# A nanobody against a Rhodobacterales antitoxin-like protein

The target was an antitoxin Xre/MbcA/ParS-like toxin-binding domain-containing protein from Rhodobacterales.

Target sequence: MDDAERKIDEMTAELRARFENEFGDPAEMLAQPSLQPVLEALDPDYSELQKAAWLVAPCEDLDDEMPLRAVQKGEIDRVVLAAQQTRDITIG

Starting nanobody, numbered sequentially along the chain: QVQLVESGGGLVQAEGSLRLSCLVSGDTFIVSQLGWYRQAPGKQREFVARINAGGRTKYADSVRGRFTISKDNSKKTLYLQMGSLQPEDTAVYYCRLSFMGTYWGQGTQVTVSS

Predicted complex (target, then binder):
Amino acid sequence: MDDAERKIDEMTAELRARFENEFGDPAEMLAQPSLQPVLEALDPDYSELQKAAWLVAPCEDLDDEMPLRAVQKGEIDRVVLAAQQTRDITIG
Amino acid sequence: QVQLVESGGGLVQAEGSLRLSCLVSGDTFIVSQLGWYRQAPGKQREFVARINAGGRTKYADSVRGRFTISKDNSKKTLYLQMGSLQPEDTAVYYCRLSFMGTYWGQGTQVTVSS
């Protein structure tokens, strides 16, 4: 195994454990039906953990609100638009 | 706790190049949005470039085509390659990490002489 890959795997495992302690299982979070349109809009190169982390981090396009919280308020369309920005689809 | 340390600043002639580095402590690097901002004397801090967790980038119009943001996840290091530098690029450059809060480095001075 590449030394760089091993270091990344270790960081991922440690971060996943901390995420689970604060927010619960990322896989269970991402399985919620209300989130599926958002997950489909996110950058396809995001890992499971990166998607979960995006949902709980303040998002500039949502006035620094966490995307997960905005979804819980029923603001799905706003969050989908914000998720689309992770794909960098803007010309220029 | 997350700590960010910038390096690579200095004095350079116009049309020159510099490479800034930002070493990040902590385990959130791989899931964080990372960026560079700058502040010239008497001006507000302004956005320069950002890179999302998946590697996609965005630049301020004033630097597009001249600067390149990149990162190395295994080294927890963010980079800014600055080319075709002009005196108006003179500023203190700050790296920024966003995940469960916003964290800033202390800054590194870049001075571009004519």
């Amino acid at each position: 195994m590449d030394d760089a890959e091993r270091k990344i795997d270790e960081m991922t495992a440690e971060l996943r454990a901390r995420f689970e302690n604060e927010f619960g299982d990322p896989a269970e979070m991402l399985a919620q039906p209300s989130l599926q349109p958002v997950l489909e809009a996110l950058d396809p190169d995001y890992s499971e953990l990166q998607k979960a982390a995006w949902l709980v981090a303040p998002c500039e396009d949502l006035d620094d609100e966490m995307p997960l919280r905005a979804v819980q308020k029923g603001e799905i369309d706003r969050v989908v638009l914000a998720a689309q920005q992770t794909r960098d689809i803007t010309i220029g | 706790q997350v700590q960010l340390v910038e390096s690579g600043g200095g004095l350079v002639q116009a049309e020159g190049s510099l490479r800034l580095s930002c070493l990040v402590s902590g385990d959130t690097f791989i899931v964080s949005q990372l960026g560079w901002y700058r502040q010239a004397p008497g001006k507000q801090r302004e956005f320069v470039a950002r890179i999302n967790a998946g590697g996609r980038t965005k630049y301020a119009d004033s630097v597009r085509g001249r600067f390149t943001i990149s990162k190395d996840n295994s080294k927890k290091t963010l980079y800014l390659q600055m080319g075709s530098l002009q005196p108006e690029d003179t500023a203190v450059y700050y790296c920024r990490l966003s995940f469960m809060g916003t964290y800033w480095g202390q800054g590194t001075q870049v001075t571009v002489s004519s």

Every structure and binding outcome here was computed, and none was measured.

## CDR2 and its neighbours

The first variant was p.Ser32Ala/p.Asn52His. The binder's Ser32, in CDR1, had no consistent contact, while its Asn52, in CDR2, hydrogen-bonded to target Tyr46 and the backbone of Thr86. The pair was predicted to destabilize the complex relative to the starting design, which served as the reference. No reliable binding geometry emerged, perhaps because histidine could not reproduce asparagine's hydrogen bonds.

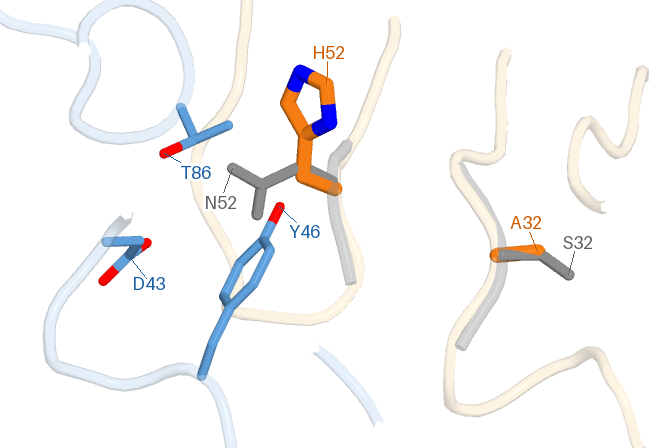
The p.Ser32Ala/p.Asn52His variant overlaid on the reference near target Asp43, Tyr46 and Thr86, with old side chains gray, new ones orange and target residues blue. Throughout, dashed lines are the polar contacts of just the one model drawn; the text goes by what most predictions agree on, which may be fewer bonds.

In p.Thr57Asp/p.Phe99Leu, the outgoing CDR2 threonine had grazed target Asp88, and the CDR3 phenylalanine had rested on target Ala53. This variant was also predicted to destabilize the complex, and its placement was uncertain. Added negative charge near an aspartate, or the loss of an aromatic ring, could have been responsible.

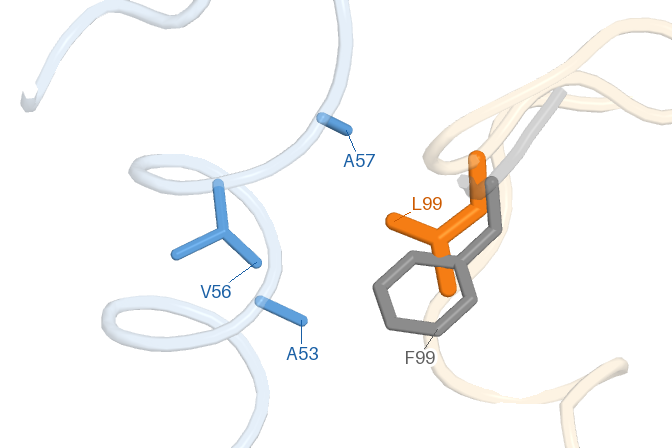
The p.Phe99Leu edit overlaid on the reference, near target Ala53, Val56 and Ala57.

Next came p.Ala53Pro/p.Gly54Ala in CDR2. The binder's Ala53 had lain against target Gln50 and made a backbone hydrogen bond to it, while Gly54 only brushed target Asp43 and Tyr46. These edits were predicted to stabilize the complex, and the variant became the reference. Pro53 now met target Tyr46 and Gln50, Ala54 met Asp45 and Tyr46, and binder Asn52 gained a hydrogen bond to Asp43. Proline and alanine both restrict backbone motion, so the pair may have stiffened the loop while filling space around the tyrosine.

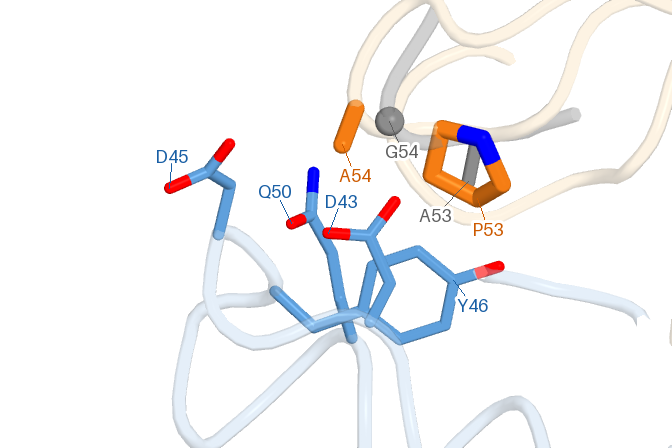
The p.Ala53Pro/p.Gly54Ala edits beside target Asp43, Asp45, Tyr46 and Gln50.

The p.Arg50Lys/p.Arg56Trp variant replaced CDR2 arginines. Arg50 had formed salt bridges with target Glu60 and Asp61, and Arg56 with target Asp43 and Asp45. The prediction was a strongly destabilized complex, with no dependable docked arrangement. Lysine keeps a positive charge but tryptophan does not, so leaving Asp43 and Asp45 without their partner was a plausible cause.

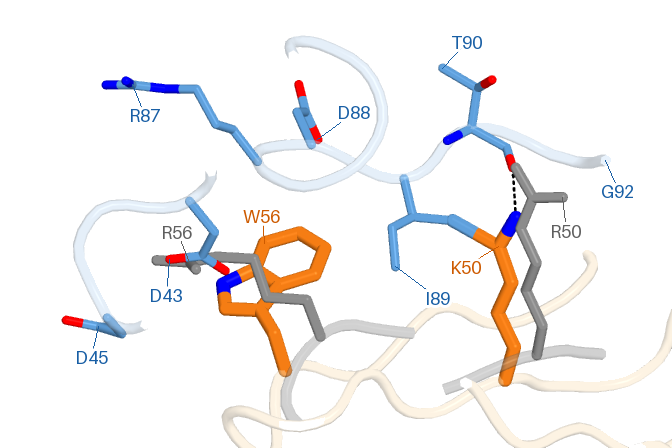
The p.Arg50Lys/p.Arg56Trp edits, with target residues including Asp43, Asp45 and Arg87.

## CDR1 and the flanks of CDR2

With p.Asp27Leu/p.Tyr59Phe, the binder gave up a CDR1 aspartate paired with target Arg18 and a CDR2 tyrosine that had no lasting contact. Predicted stability was essentially unchanged, and the reference stayed. Leu27 lay against target Met11 and Glu14, binder Ile30 picked up target Leu15, and Phe59 remained unengaged. New nonpolar contact may have offset the lost salt bridge.

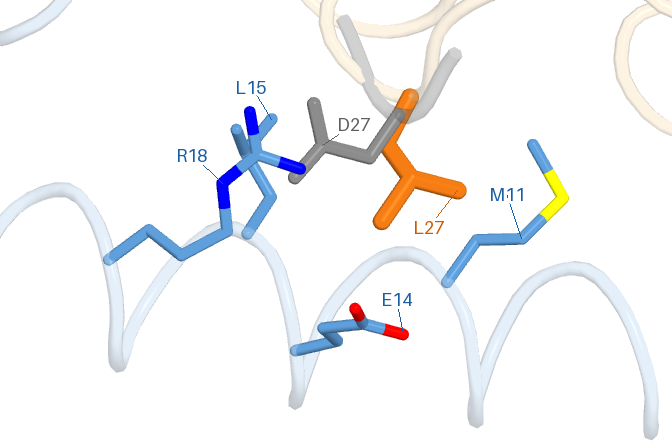
The p.Asp27Leu edit among target Met11, Glu14, Leu15 and Arg18.

The p.Asp27Ser/p.Lys58Ile variant removed the same salt bridge, along with a CDR2 lysine that skimmed target Gln85, Asp88 and nearby residues. It was predicted to destabilize the complex. Ser27 touched target Met11 and hydrogen-bonded to Glu14, while Ile58 scarcely reached target Thr90. Serine may have offered less compensation than leucine, or losing a positive charge against this acidic target may have mattered.

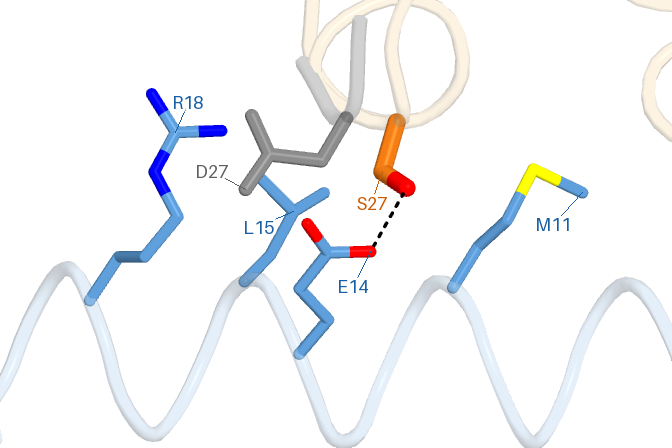
The p.Asp27Ser edit near target Met11, Glu14, Leu15 and Arg18.

## CDR3 and the CDR2 contacts

In p.Asn52Phe/p.Arg96Gln, the binder's asparagine had been bonded to target Asp43, Tyr46 and Thr86, and the CDR3 arginine had been loosely in touch with target Glu60 and Asp64. A large destabilization of the complex was predicted, and the binder could not be placed reliably. Phenylalanine's side chain cannot replace those hydrogen bonds, and glutamine removed a potentially useful charge.

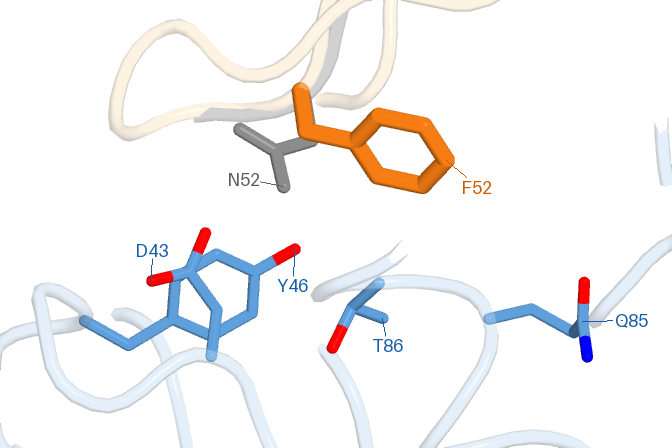
The p.Asn52Phe edit overlaid on the reference, beside target Asp43, Tyr46 and Thr86.

The p.Phe99Tyr/p.Met100Ile variant altered CDR3, where Phe99 had contacted target Leu15 and Ala53, and Met100 had contacted target Phe23. It was predicted to stabilize the complex and took over as the reference. Tyr99 kept the contact with target Ala53, Ile100 kept Phe23, and binder Ile30 gained Leu15. Isoleucine is less flexible than methionine, which may have helped, but such similar contacts did not clearly explain the gain.

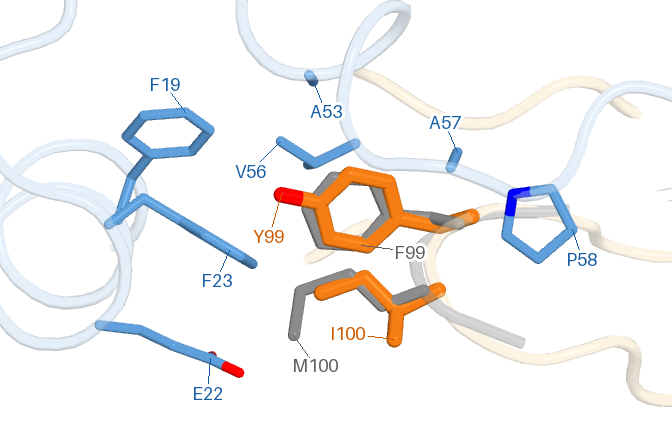
The p.Phe99Tyr/p.Met100Ile edits near target Phe19, Phe23, Ala53 and Val56.

Then p.Pro53Ile/p.Tyr99Phe replaced the binder proline lying on target Tyr46 and Gln50 and the tyrosine lying on target Ala53. The pair was predicted to destabilize the complex severely, leaving no trustworthy model of it. Since phenylalanine had been tolerated at 99 in earlier references, suspicion fell more on the branched isoleucine, which may have crowded the target or reshaped CDR2.

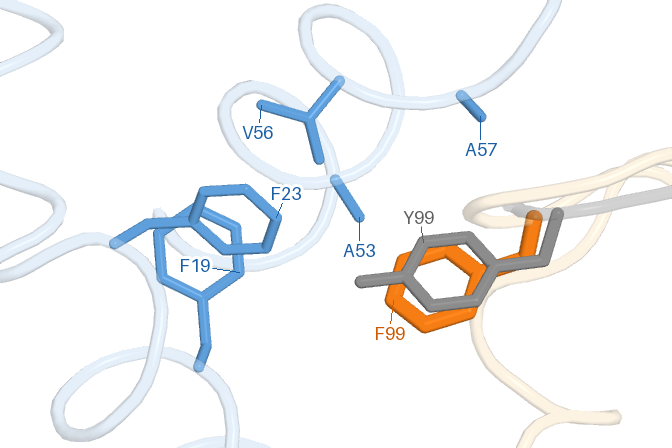
The p.Tyr99Phe edit near target Phe19, Phe23, Ala53 and Val56.

In p.Arg56Ile/p.Ile100Lys, the binder lost the arginine bridging target Asp43 and Asp45 and the isoleucine against target Phe23. This too was predicted to destabilize the complex greatly, and no convincing arrangement was found. Either edit looked mismatched, since one put a hydrocarbon beside acids and the other a charge beside an aromatic ring.

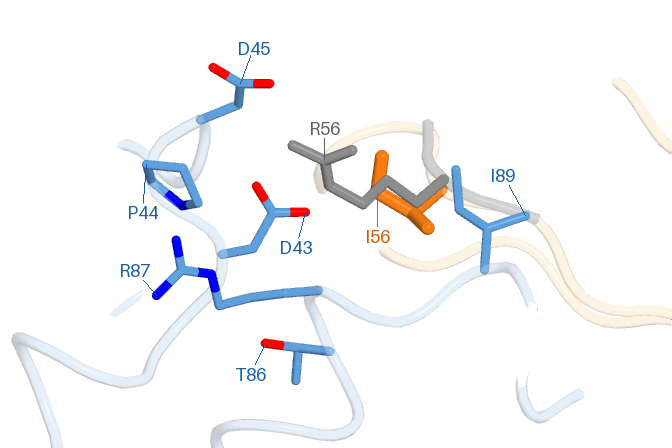
The p.Arg56Ile edit overlaid on the reference, near target Asp43, Asp45 and Arg87.

## CDR1 packing and the loop around Tyr46

The p.Val31Leu/p.Thr57Asp variant changed a CDR1 valine nestled among target Leu15, Leu49, Gln50 and Ala53, plus a threonine just touching target Ile89. The complex was predicted to be much less stable. Leu31 kept the same neighbours, but hydrogen bonds from binder Ile30's backbone to target Gln50 and from binder Gln33 to target Tyr46 disappeared. The larger leucine may have nudged CDR1 outward, while Asp57 again brought negative charge near target Asp88.

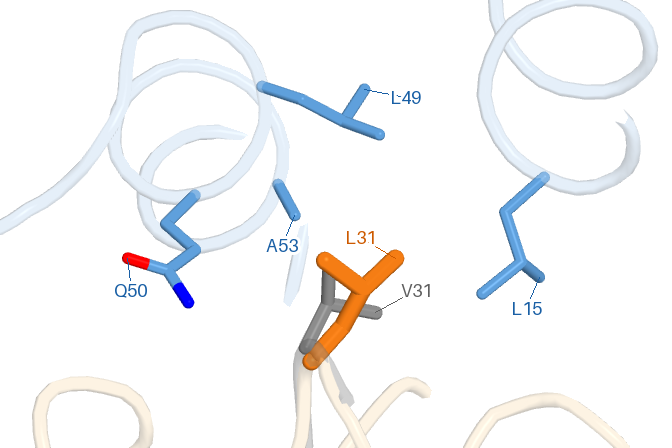
The p.Val31Leu edit among target Leu15, Leu49, Gln50 and Ala53.

The p.Asn52Phe/p.Lys58Ser variant changed the asparagine engaging target Asp43, Tyr46 and Thr86, and a lysine that now had no persistent contact. It was predicted to destabilize the complex sharply, with no credible docking. Phe52 had now fared badly with different accompanying edits, pointing to a need for asparagine's polar side chain.

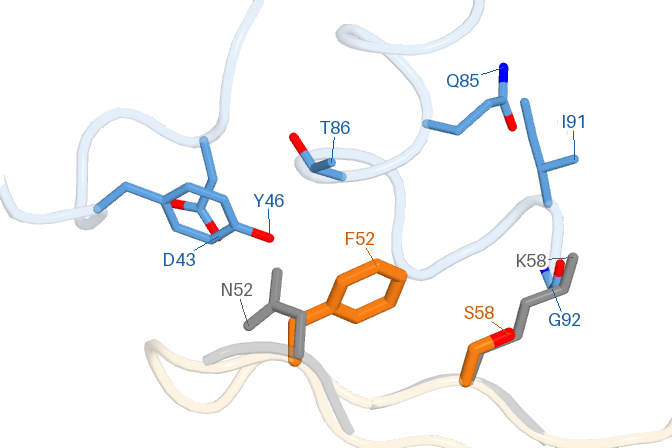
The p.Asn52Phe/p.Lys58Ser variant overlaid on the reference, near target Asp43, Tyr46, Thr86 and Ile91.

In p.Asp27Glu/p.Phe29Leu, both edits fell in CDR1. Asp27 had paired with target Arg18 but sat close to the like-charged Glu14, while Phe29 made no regular target contact. The variant was predicted to stabilize the complex substantially and became the reference. Glu27 kept the salt bridge without the close approach to Glu14. Binder Thr28 gained target Leu15 and framework Ser74 gained a backbone hydrogen bond to target Lys7, although contacts from binder Ile30 to target Thr12 and binder Asn73 to target Ile8 were lost. Glutamate's extra reach may have eased repulsion, but Leu29 could also have resettled the loop without touching the target.

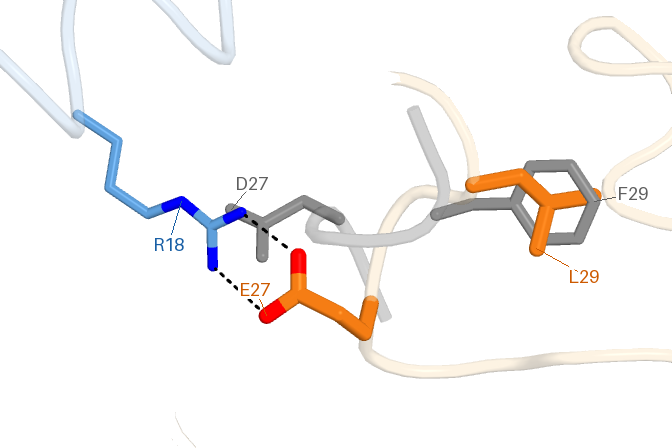
The p.Asp27Glu/p.Phe29Leu edits and target Arg18, with the earlier binder overlaid on the new complex.

## Charged contacts and the packing beside them

The p.Arg56Gly/p.Tyr99Asn variant removed the binder's salt bridges to target Asp43 and Asp45 and the ring covering target Ala53 and Ala57. It was predicted to destabilize the complex heavily, and its binding mode was unresolved. Both smaller residues probably gave up useful interactions, though their effects could not be separated.

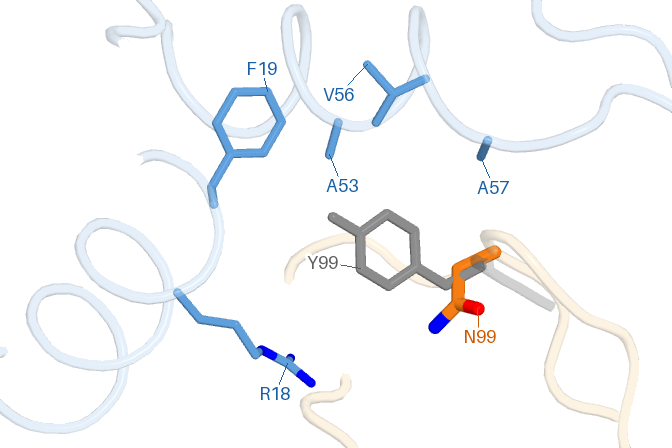
The p.Tyr99Asn edit overlaid on the reference, near target Phe19, Ala53 and Ala57.

With p.Glu27Asp/p.Asn52His, the binder changed its partner for target Arg18 and its hydrogen-bonding link to Asp43 and Thr86. A much less stable complex was predicted. Asp27 still reached Arg18 but again lay near target Glu14, and His52 merely rested against Thr86. New hydrogen bonds and a salt bridge elsewhere, involving target Glu60 and Thr90, apparently did not compensate.

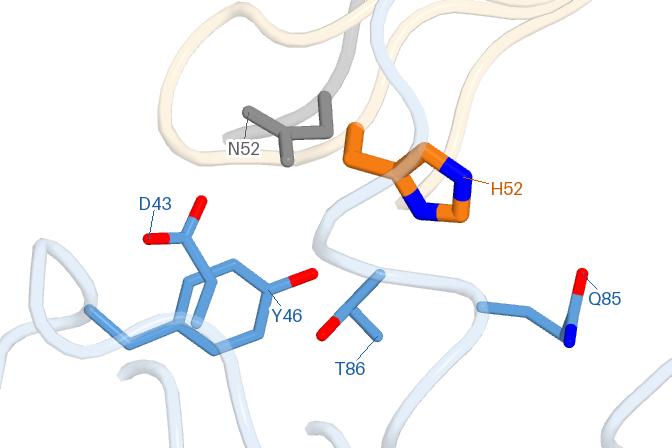
The p.Asn52His edit beside target Asp43, Tyr46 and Thr86.

In p.Thr57Ser/p.Arg96Lys, the binder's threonine had no stable contact and its arginine now paired with target Glu60. The edits were predicted to leave the complex about as stable as before, so they were not carried forward. Lys96 preserved the salt bridge, and Ser57 made a main-chain hydrogen bond with target Thr90. Positive charge seemed to matter more at 96 than which residue supplied it.

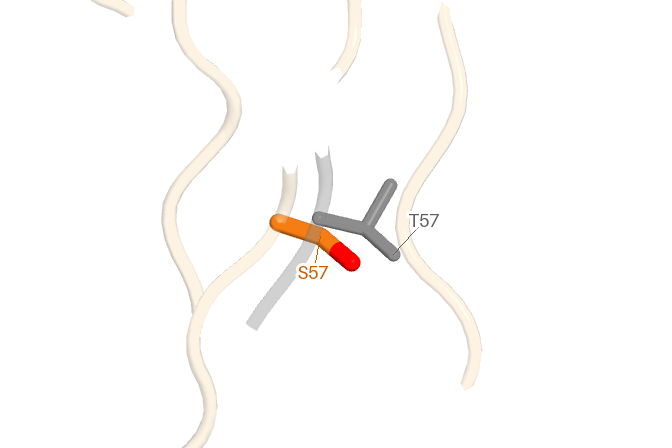
The p.Thr57Ser edit, with no target residue close enough to be drawn.

The p.Glu27Asp/p.Ala54Val variant altered the binder glutamate facing target Arg18 and the alanine against target Asp45 and Tyr46. It was predicted to destabilize the complex markedly. Val54 kept those neighbours, but binder Asn52 lost its bond to target Asp43, and Asp27 once more approached Glu14. Valine may have crowded the loop, although the recurring like-charge contact was an equally plausible cause.

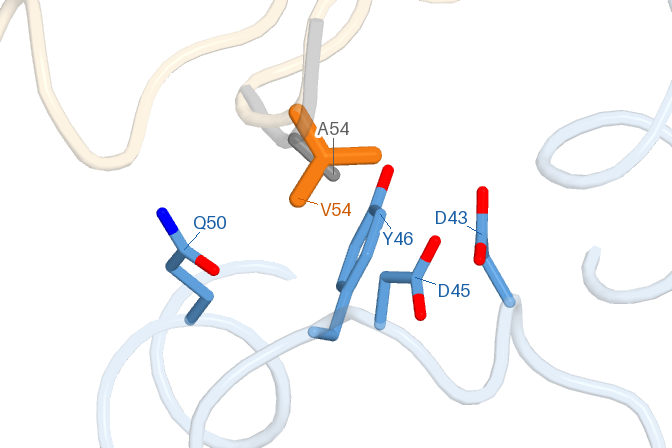
The p.Ala54Val edit near target Asp43, Asp45, Tyr46 and Gln50.

In p.Asn52Ser/p.Ile100Tyr, the outgoing asparagine had bonded to target Asp43 and Thr86, and the isoleucine had touched target Phe23. The predicted destabilization of the complex was large. Ser52 retained only its contact with target Tyr46. Tyr100 spread across target Glu22, Phe23 and Met66, but binder Thr28 and Ile30 both lost target Leu15. Serine was probably too short to replace asparagine, and the bulky tyrosine may have shifted the binder.

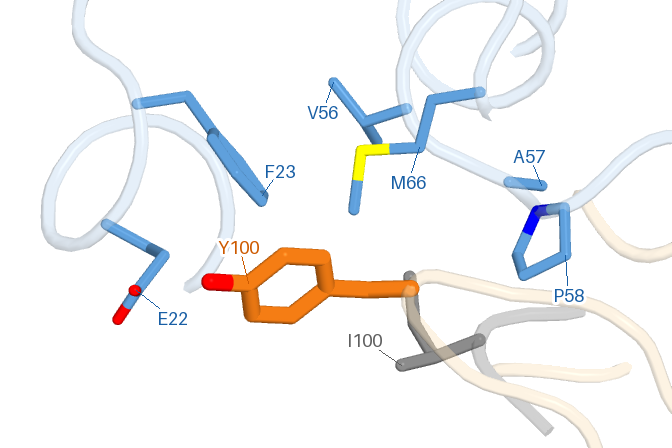
The p.Ile100Tyr edit near target Glu22, Phe23, Val56 and Met66.

## The interface as a whole

The best design carried p.Asp27Glu/p.Phe29Leu/p.Ala53Pro/p.Gly54Ala/p.Phe99Tyr/p.Met100Ile. Its interface was modelled with confidence, and it was predicted to form a far more stable complex than the starting nanobody.

Final sequence: QVQLVESGGGLVQAEGSLRLSCLVSGETLIVSQLGWYRQAPGKQREFVARINPAGRTKYADSVRGRFTISKDNSKKTLYLQMGSLQPEDTAVYYCRLSYIGTYWGQGTQVTVSS

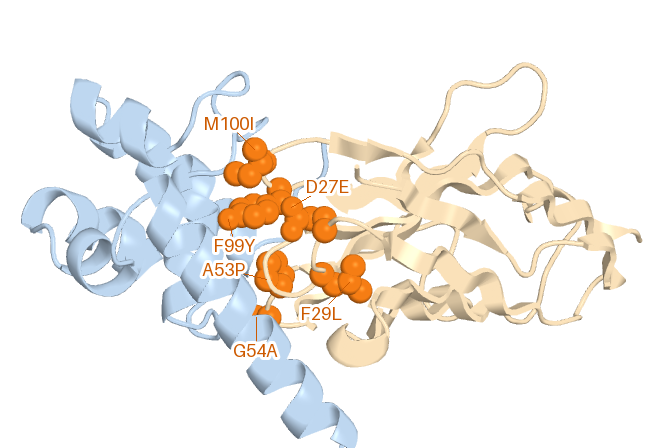
The whole final complex, with the target pale blue, the binder pale orange and side chains differing from the start as orange spheres.

Because edits always came in pairs, preferences at single positions remain inferences. In CDR1, the predictions favored glutamate at 27, pairing with target Arg18 while clearing Glu14, together with leucine at 29. Nonpolar Ile30 and compact Val31 covered the helical surface around target Met11, Leu15 and Leu49.

In CDR2, they favored Asn52 for hydrogen bonds to target Asp43 and Thr86, compact Pro53 and Ala54 against target Tyr46, and Arg56 facing target Asp43 and Asp45. In CDR3, they favored a positive charge at 96 for target Glu60, an aromatic ring at 99 over target Ala53 and Ala57, and a medium-sized hydrophobic residue at 100 against target Phe23.

The predictions argued against replacing the binder's Asn52 or Arg56, placing aspartate at 27 or 57, enlarging the side chains at 31, 53 or 54, and putting lysine or tyrosine at 100.